A nanobody against the thioesterase THEM4

The starting design is a nanobody that sits across a loop-rich face of acyl-coenzyme A thioesterase THEM4 from Acidobacteriaceae. All structures and outcomes here are computed rather than measured, with each replacement judged by how a structure prediction model scores the interface.

Target: MTKNTEPPAHPWKPLSHGAPNRCFGCSQTNEVGLRLEFAACEDGTVTAEAMIGDQYEGPPGFVHGGIIATLLDEAMSKANRAHGEIAVTRQLHVEYLHPVPSDEVVRIEGRVERAEGRKLWTMGRILNQSGKELTTAKGFFIALRKATADSLRRE

Starting nanobody: QVQLVETGGGLVQPGGSLRLSCTASGFTFSPHIMNWVRQAPGKGLEWLSGIGHRLGRTYYADSVKGRFTISRDNAKNTLYLQMNSLQPDDTAVYFCARQDGVNFGGSYDYWGQGTQVTVSS

Modelled complex:
């Protein structure tokens, strides 16, 4: 199976970061994954706009709670990277306030709230297009190593 | 094997209309989010519009909202862009693009070869 054409110049593709990974949430080479990408703001908040297809539903018409948790964990992990740390999830608490509809654009945000030594407390949320919070999360992370400049690049 | 083929481009006067088509083959079309993207001379790529697969929800860049209409016919594996009130700034190569992963408006895994739209001033 081959692509029909080479795409045009692609300024919005993520930069290569060296060693490949197979992360279900963000790896661009995981064909069954979400391939999620985030942009960082000046204040350290990371954001993505996403439309989650019906192959990821729990109840009909709505995104599965586990997929929602994955979206939030990725947002918080990217926020930790924007804060300078590669970290692993120790705890994740998700509040499912309203259903997240499939096939609709949502905004996913992550932000480091507090960092002390190797510990990071990071928040995440999913908003609909009117700015209503559909899901919120708090995460506790343990830093393993410092993020490199390349791992923070966005288009 | 995967193919996206755009047609319907051409030369049009300011204020005119064109309808672009993108015919898909080599994959199951209906579960994919599809987009129109353009590249004007000397400029980068500009996302114009996207359409969801199940509810058919449509989204538009501010630059084309109200003038362009995206639609799809899943039975014919075809994506459409109706372009009205065209202006010289709309001159570009127009591409249909399949969304890669769950990001909206930015990541595409397959593109057509494009169709040229020229709006004469």
């Amino acid at each position: 199976m081959t692509k029909n054409t080479e795409p045009p110049a692609h300024p919005w593709k993520p930069l290569s970061h060296g060693a490949p990974n197979r992360c279900f949430g963000c790896s661009q080479t995981n064909e069954v994954g979400l391939r999620l990408e985030f942009a960082a703001c000046e204040d350290g908040t990371v954001t993505a706009e996403a439309m989650i297809g019906d192959q990821y539903e729990g109840p009909p018409g709505f995104v599965h709670g586990g997929i929602i948790a994955t979206l939030l964990d990725e947002a918080m992990s990217k926020a930790n990277r924007a804060h300078g740390e590669i970290a692993v999830t120790r705890q994740l608490h998700v509040e499912y306030l309203h259903p997240v509809p499939s096939d609709e654009v949502v905004r996913i945000e992550g932000r480091v709230e507090r960092a002390e030594g190797r510990k990071l407390w990071t928040m995440g949320r999913i908003l609909n297009q009117s700015g209503k919070e559909l899901t919120t999360a708090k995460g506790f992370f343990i830093a393993l190593r410092k993020a490199t400049a390349d791992s923070l690049r966005r288009e | 094997q995967v193919q996206l083929v755009e047609t319907g481009g051409g030369l049009v006067q300011p204020g005119g209309s064109l309808r672009l088509s993108c015919t898909a083959s080599g994959f199951t079309f209906s579960p994919h989010i599809m987009n129109w993207v353009r590249q004007a001379p000397g400029k980068g790529l500009e996302w114009l519009s996207g359409i969801g697969h199940r509810l058919g929800r449509t989204y538009y860049a501010d630059s084309v909202k109200g003038r362009f209409t995206i639609s799809r016919d899943n039975a014919k594996n075809t994506l459409y862009l109706q372009m009205n009130s065209l202006q010289p700034d709309d001159t570009a190569v127009y591409f249909c693009a399949r969304q890669d992963g769950v990001n909206f408006g930015g990541s595409y895994d397959y593109w057509g070869q494009g169709t040229q739209v020229t709006v004469s001033s």

Numbering is sequential along each chain, without an antibody scheme. In the nanobody's CDR3, V102 and F104 form backbone hydrogen bonds with target L34, E49 and M51 and tuck their side chains against nearby hydrophobic residues. CDR2 faces an acidic patch made of target D54, E57, D103 and E104, while framework residues lean on the target's N-terminal stretch.

The first round tries R54Q in CDR2. The arginine forms a salt bridge with target E57, lies against target D54 and hydrogen-bonds through its backbone to target D103. The replacement is predicted to diminish binding and is dropped. The variant cannot be placed reliably, so loss of the charge pair is only a plausible explanation.

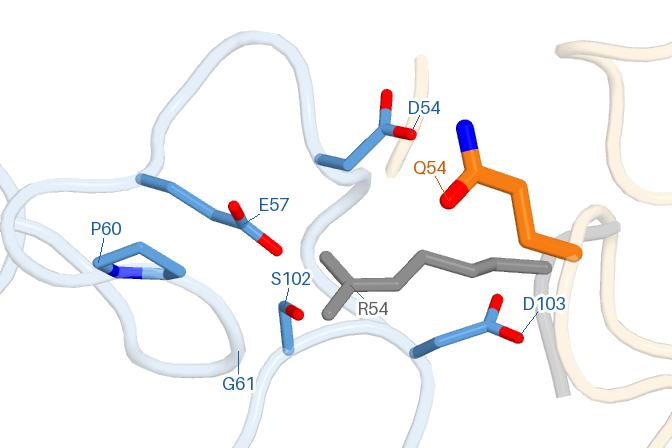
R54Q laid onto the earlier pose near target D54, E57 and D103, with the old side chain gray, the new one orange and target residues blue. Throughout, dashed lines are the polar contacts of just the one model drawn; the text goes by what most predictions agree on, which may be fewer bonds.

G52L replaces a CDR2 glycine that only grazes target M51 and D103. The predicted effect is strongly negative. Again the pose is uncertain, but there may simply be no room for a leucine here.

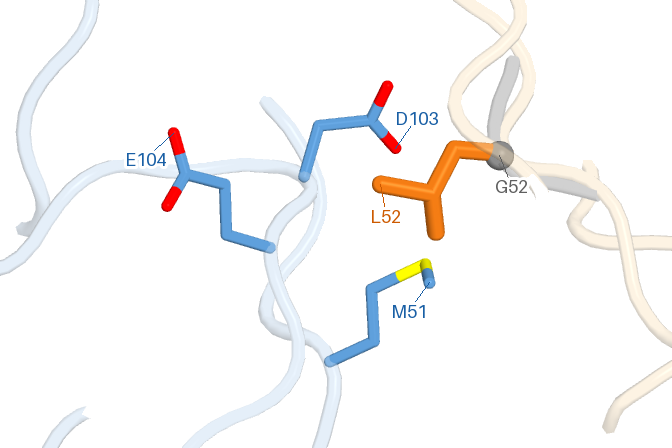
G52L laid onto the earlier pose, beside target M51, D103 and E104.

In CDR3, G106T replaces a glycine whose backbone hydrogen-bonds to target W12. This is computed to be favorable and becomes the best design so far. The threonine has no steady partner on the target, and nanobody L45 comes away from target P8, so the contacts do not explain the gain.

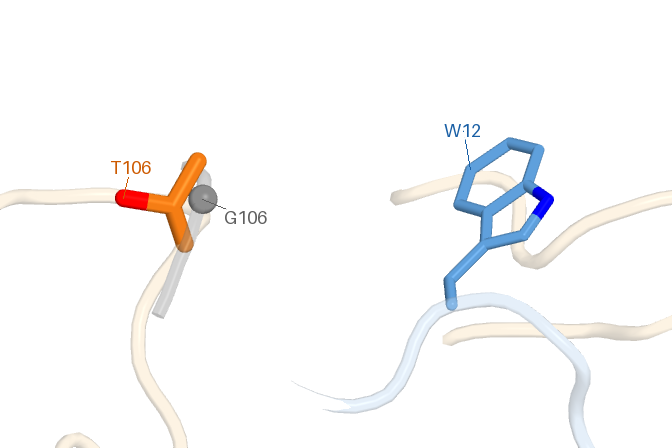
G106T with target W12.

On that background, N103G removes a CDR3 side chain that rests on target L36 and E37 and hydrogen-bonds to the latter's backbone. The variant is inferior by the score. Glycine merely brushes the surface, and the lost contacts, perhaps with added loop flexibility, probably account for the cost.

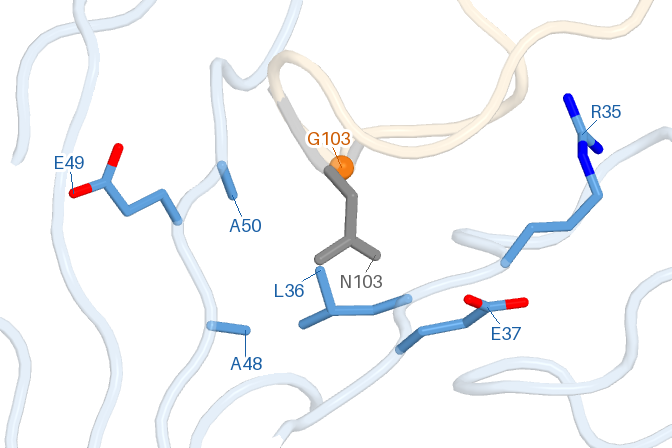
N103G near target L36, E37, E49 and A50.

D100G takes out the CDR3 aspartate that forms a salt bridge with target R35. It is predicted to boost binding greatly and is carried forward with G106T. The pose shifts: the glycine backbone now hydrogen-bonds to target R35 and nanobody Q99 to the backbone of target M51, while nanobody H53 and R54 give up their backbone bonds to target D103. The aspartate may have held the loop in a poorer position, a reminder that a salt bridge need not be a net gain.

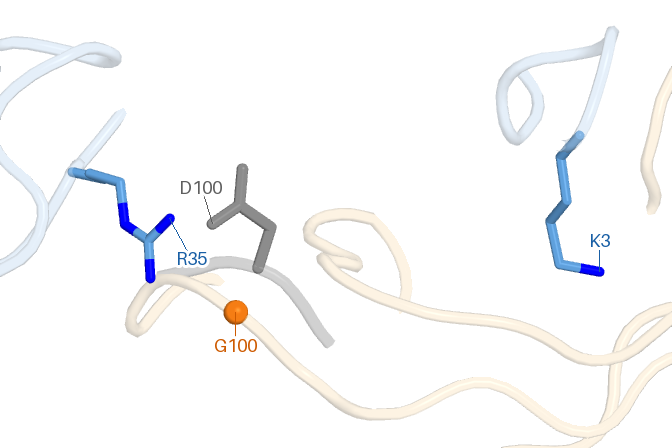
D100G with target K3 and R35.

Next door, G101P replaces a glycine in light contact with target L34 and R35. The change is computed to be highly unfavorable. Proline packs against both residues, but the nanobody shifts, its V102 loses the backbone pairing with target L34, and its Q99 lets go of target M51. A rigid ring probably distorts the loop, at a cost that new salt bridges from nanobody R54 do not repay.

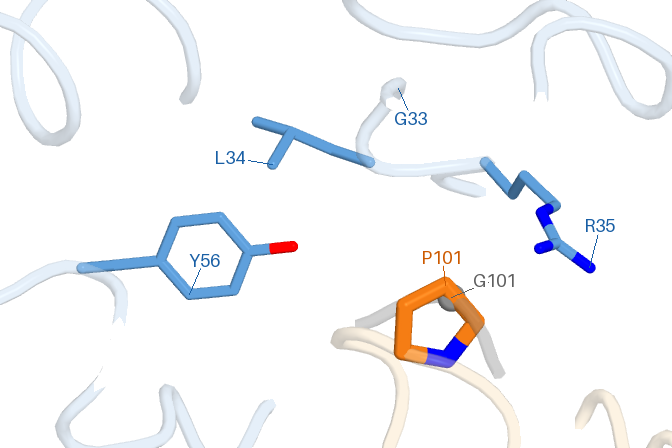
G101P beside target L34 and R35.

N103S shortens the asparagine, which in the best design so far lies against target E37 and bonds to its backbone. This is predicted to be strongly deleterious. Serine keeps the hydrogen bond but not the packing, and the shifted pose loses the link from nanobody Q99 to target M51. The hydrogen bond alone appears insufficient at this position.

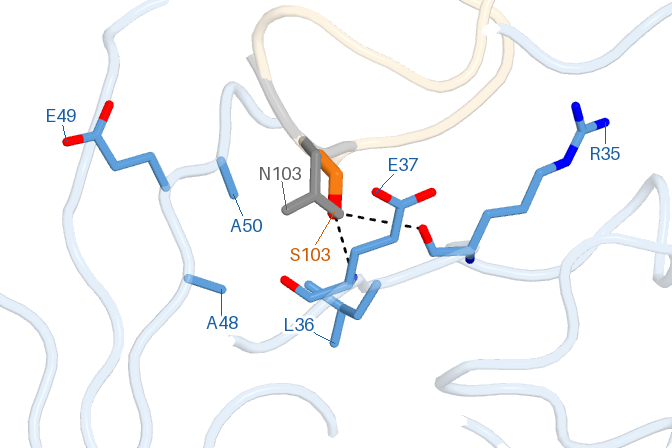
N103S near target R35, L36 and E37.

T106D changes the threonine introduced earlier, which now skims target P7, P8 and H10. By the score, the variant is far inferior. The aspartate lands close to target E37, and repulsion between the two carboxylates likely outweighs some extra packing elsewhere.

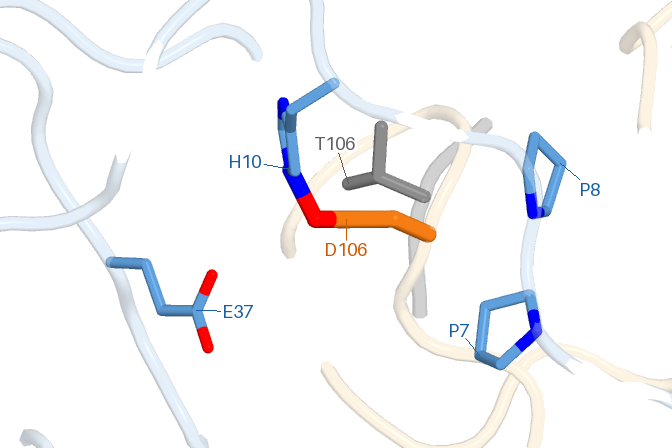
T106D with target P7, P8, H10 and E37.

V102S puts a small polar residue where valine nestles among target L34, L36, A50, I52 and Y56. The replacement is predicted to be neutral, and valine stays. Serine preserves the backbone pairing with target L34 and M51, still touches target L36, and adds a hydrogen bond to the backbone of target L34. That bond may compensate for the lost hydrophobic contact.

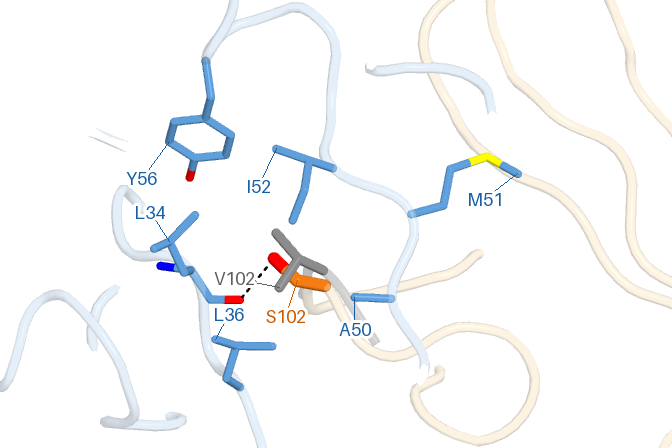
V102S among target L34, L36, A50, M51, I52 and Y56.

N103F swaps the asparagine that holds target E37 for an aromatic ring. Predicted binding diminishes sharply. The phenylalanine moves onto target M51 and takes over the backbone pairing that nanobody V102 had there, while nanobody Y59 and Q99 lose their hydrogen bonds. The bulky group seems to push CDR3 out of register with the target.

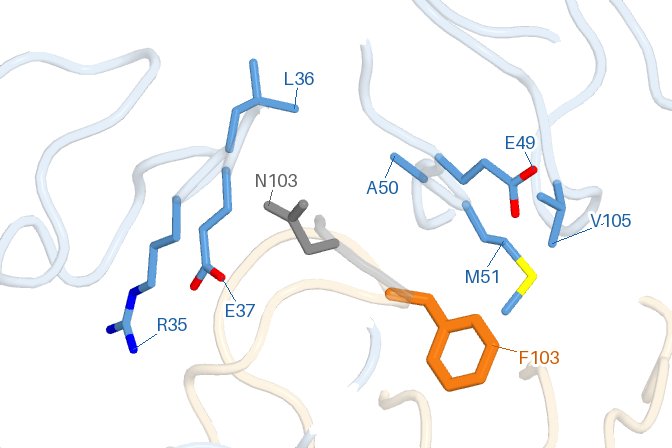
N103F with target E37, E49 and M51.

Back in CDR2, Y59K replaces a tyrosine that covers target M51 and V105 and hydrogen-bonds to the latter's backbone. The predicted effect is large and negative. In a shifted pose, lysine reaches target V105 and Q129 but keeps neither the methionine contact nor the hydrogen bond. A flexible, charged chain is probably a poor substitute for a ring on this hydrophobic patch.

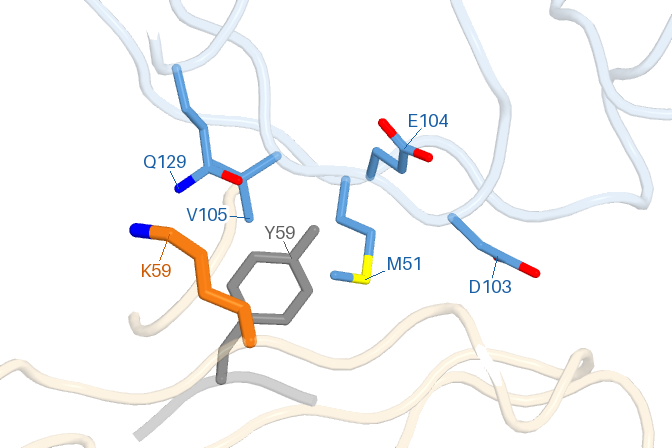
Y59K near target M51, V105 and Q129.

In CDR1, P31K replaces a proline that scarcely reaches target D54. It is predicted to be beneficial and joins D100G/G106T in the best design so far. Lysine forms a salt bridge with that aspartate, while nanobody H53 regains its backbone bond to target D103 and nanobody R54 adds hydrogen bonds to target G61 and S102. A long, positive side chain seems well suited to the edge of the acidic patch.

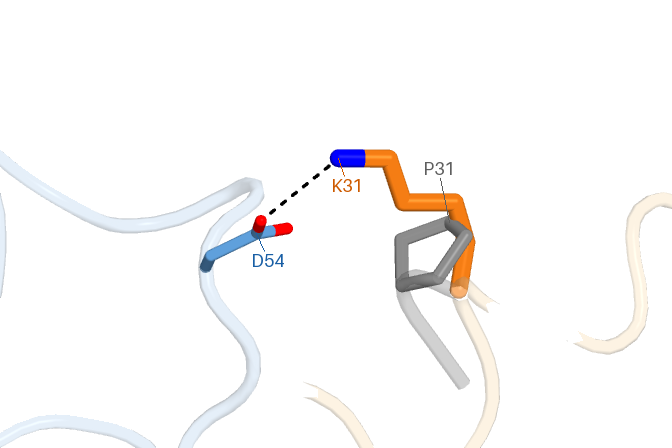
P31K with target D54.

F104W enlarges the CDR3 ring that sits on target A50, M51 and V105, at a position whose backbone pairs with target E49. The computed result is strongly unfavorable. Tryptophan retains all of this and adds packing on target E49, though nanobody L55 parts from target E104. The contacts do not readily explain so large a penalty; the bigger ring may fit only with strain.

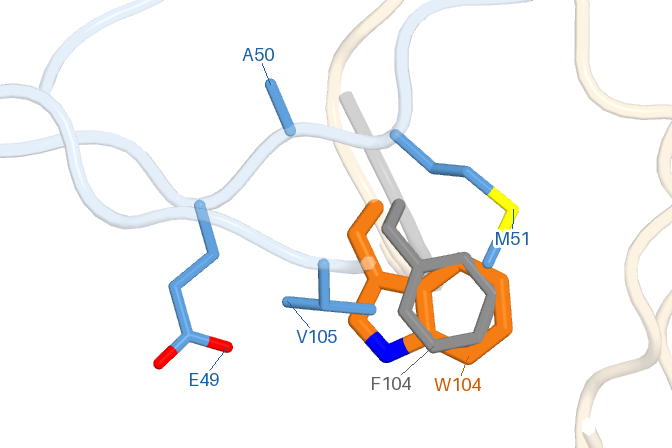
F104W against target E49, A50, M51 and V105.

V102F enlarges the valine, now packed against target L34, L36, A50 and I52. This variant scores as inferior to the best design so far. The backbone pairing survives and the ring extends to target Y56, I67 and L71, but it leaves target L36 and A50. Taken with the serine result, this suggests that local fit matters more here than added hydrophobic surface.

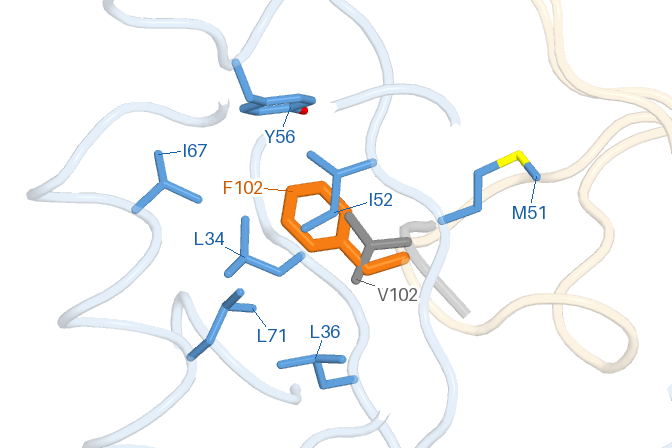
V102F among target L34, I52, Y56, I67 and L71.

R54S trims the arginine that pairs with target E57 and now also hydrogen-bonds to target G61, S102 and D103. It is predicted to diminish binding substantially. Serine stays on target D103 and finds a hydrogen bond to target D54, but the salt bridge and the other bonds disappear and the pose shifts. As with glutamine, the likely problem is losing a positive charge that can reach the glutamate.

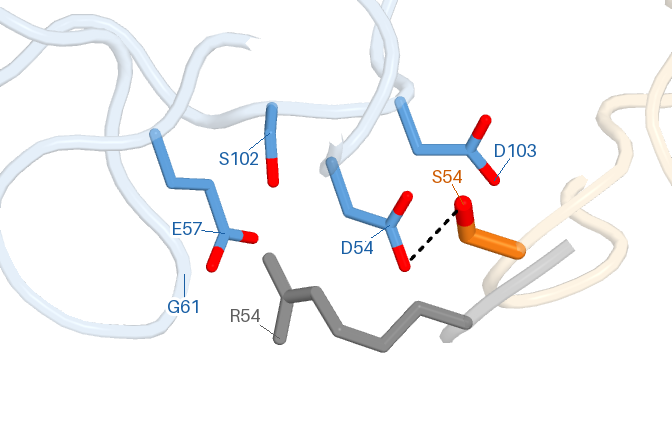
R54S with target D54, E57, G61, S102 and D103.

N103V puts a branched hydrophobic residue in place of the asparagine bonded to target E37. The replacement is predicted to be deleterious. Valine settles on target L36 instead, and the nanobody shifts and loses some CDR2 contacts. Of the residues tried here, only asparagine both packs on target E37 and bonds to its backbone, which may be why it is preferred.

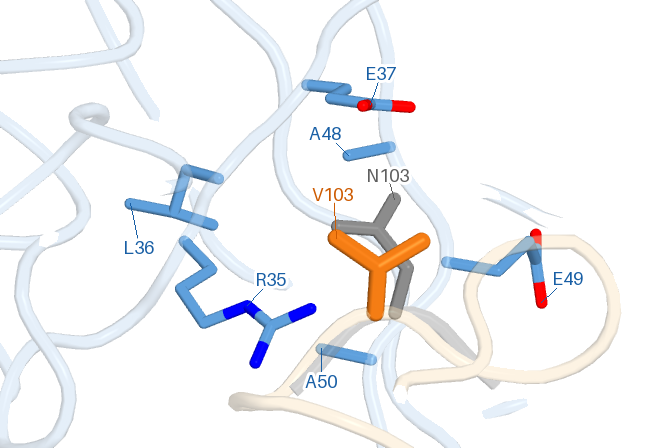
N103V near target L36 and E37.

The best design overall is P31K/D100G/G106T, far superior to the start by the score and with a confidently predicted interface.

Final nanobody: QVQLVETGGGLVQPGGSLRLSCTASGFTFSKHIMNWVRQAPGKGLEWLSGIGHRLGRTYYADSVKGRFTISRDNAKNTLYLQMNSLQPDDTAVYFCARQGGVNFGTSYDYWGQGTQVTVSS

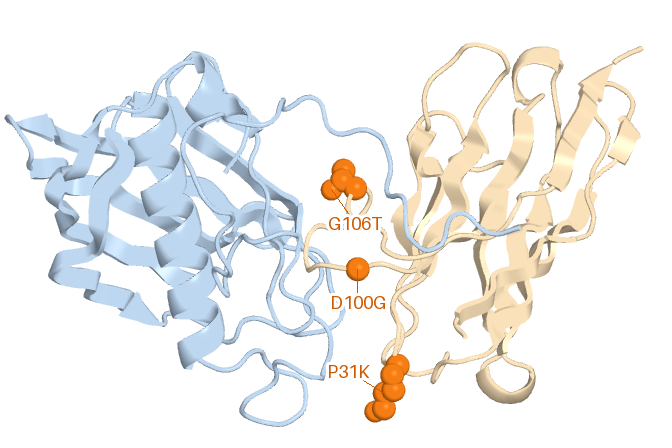
The final complex, with the target pale blue, the nanobody pale orange and the P31K/D100G/G106T replacements as orange spheres.

The predictions favor a binder whose CDR3 pairs its backbone with target L34, E49 and M51. In that loop they prefer glycine at 100 and 101, a compact valine or serine at 102, asparagine at 103 and phenylalanine at 104, with threonine ahead of glycine at 106. Toward the acidic patch they favor long, positive side chains, with lysine at 31 facing target D54 and arginine at 54 facing target E57, while tyrosine at 59 covers target M51 and V105. They disfavor extra bulk at binder positions 52, 102, 103 and 104, proline at 101, shortening the side chains at 54 or 103, and a negative charge at 106 beside target E37.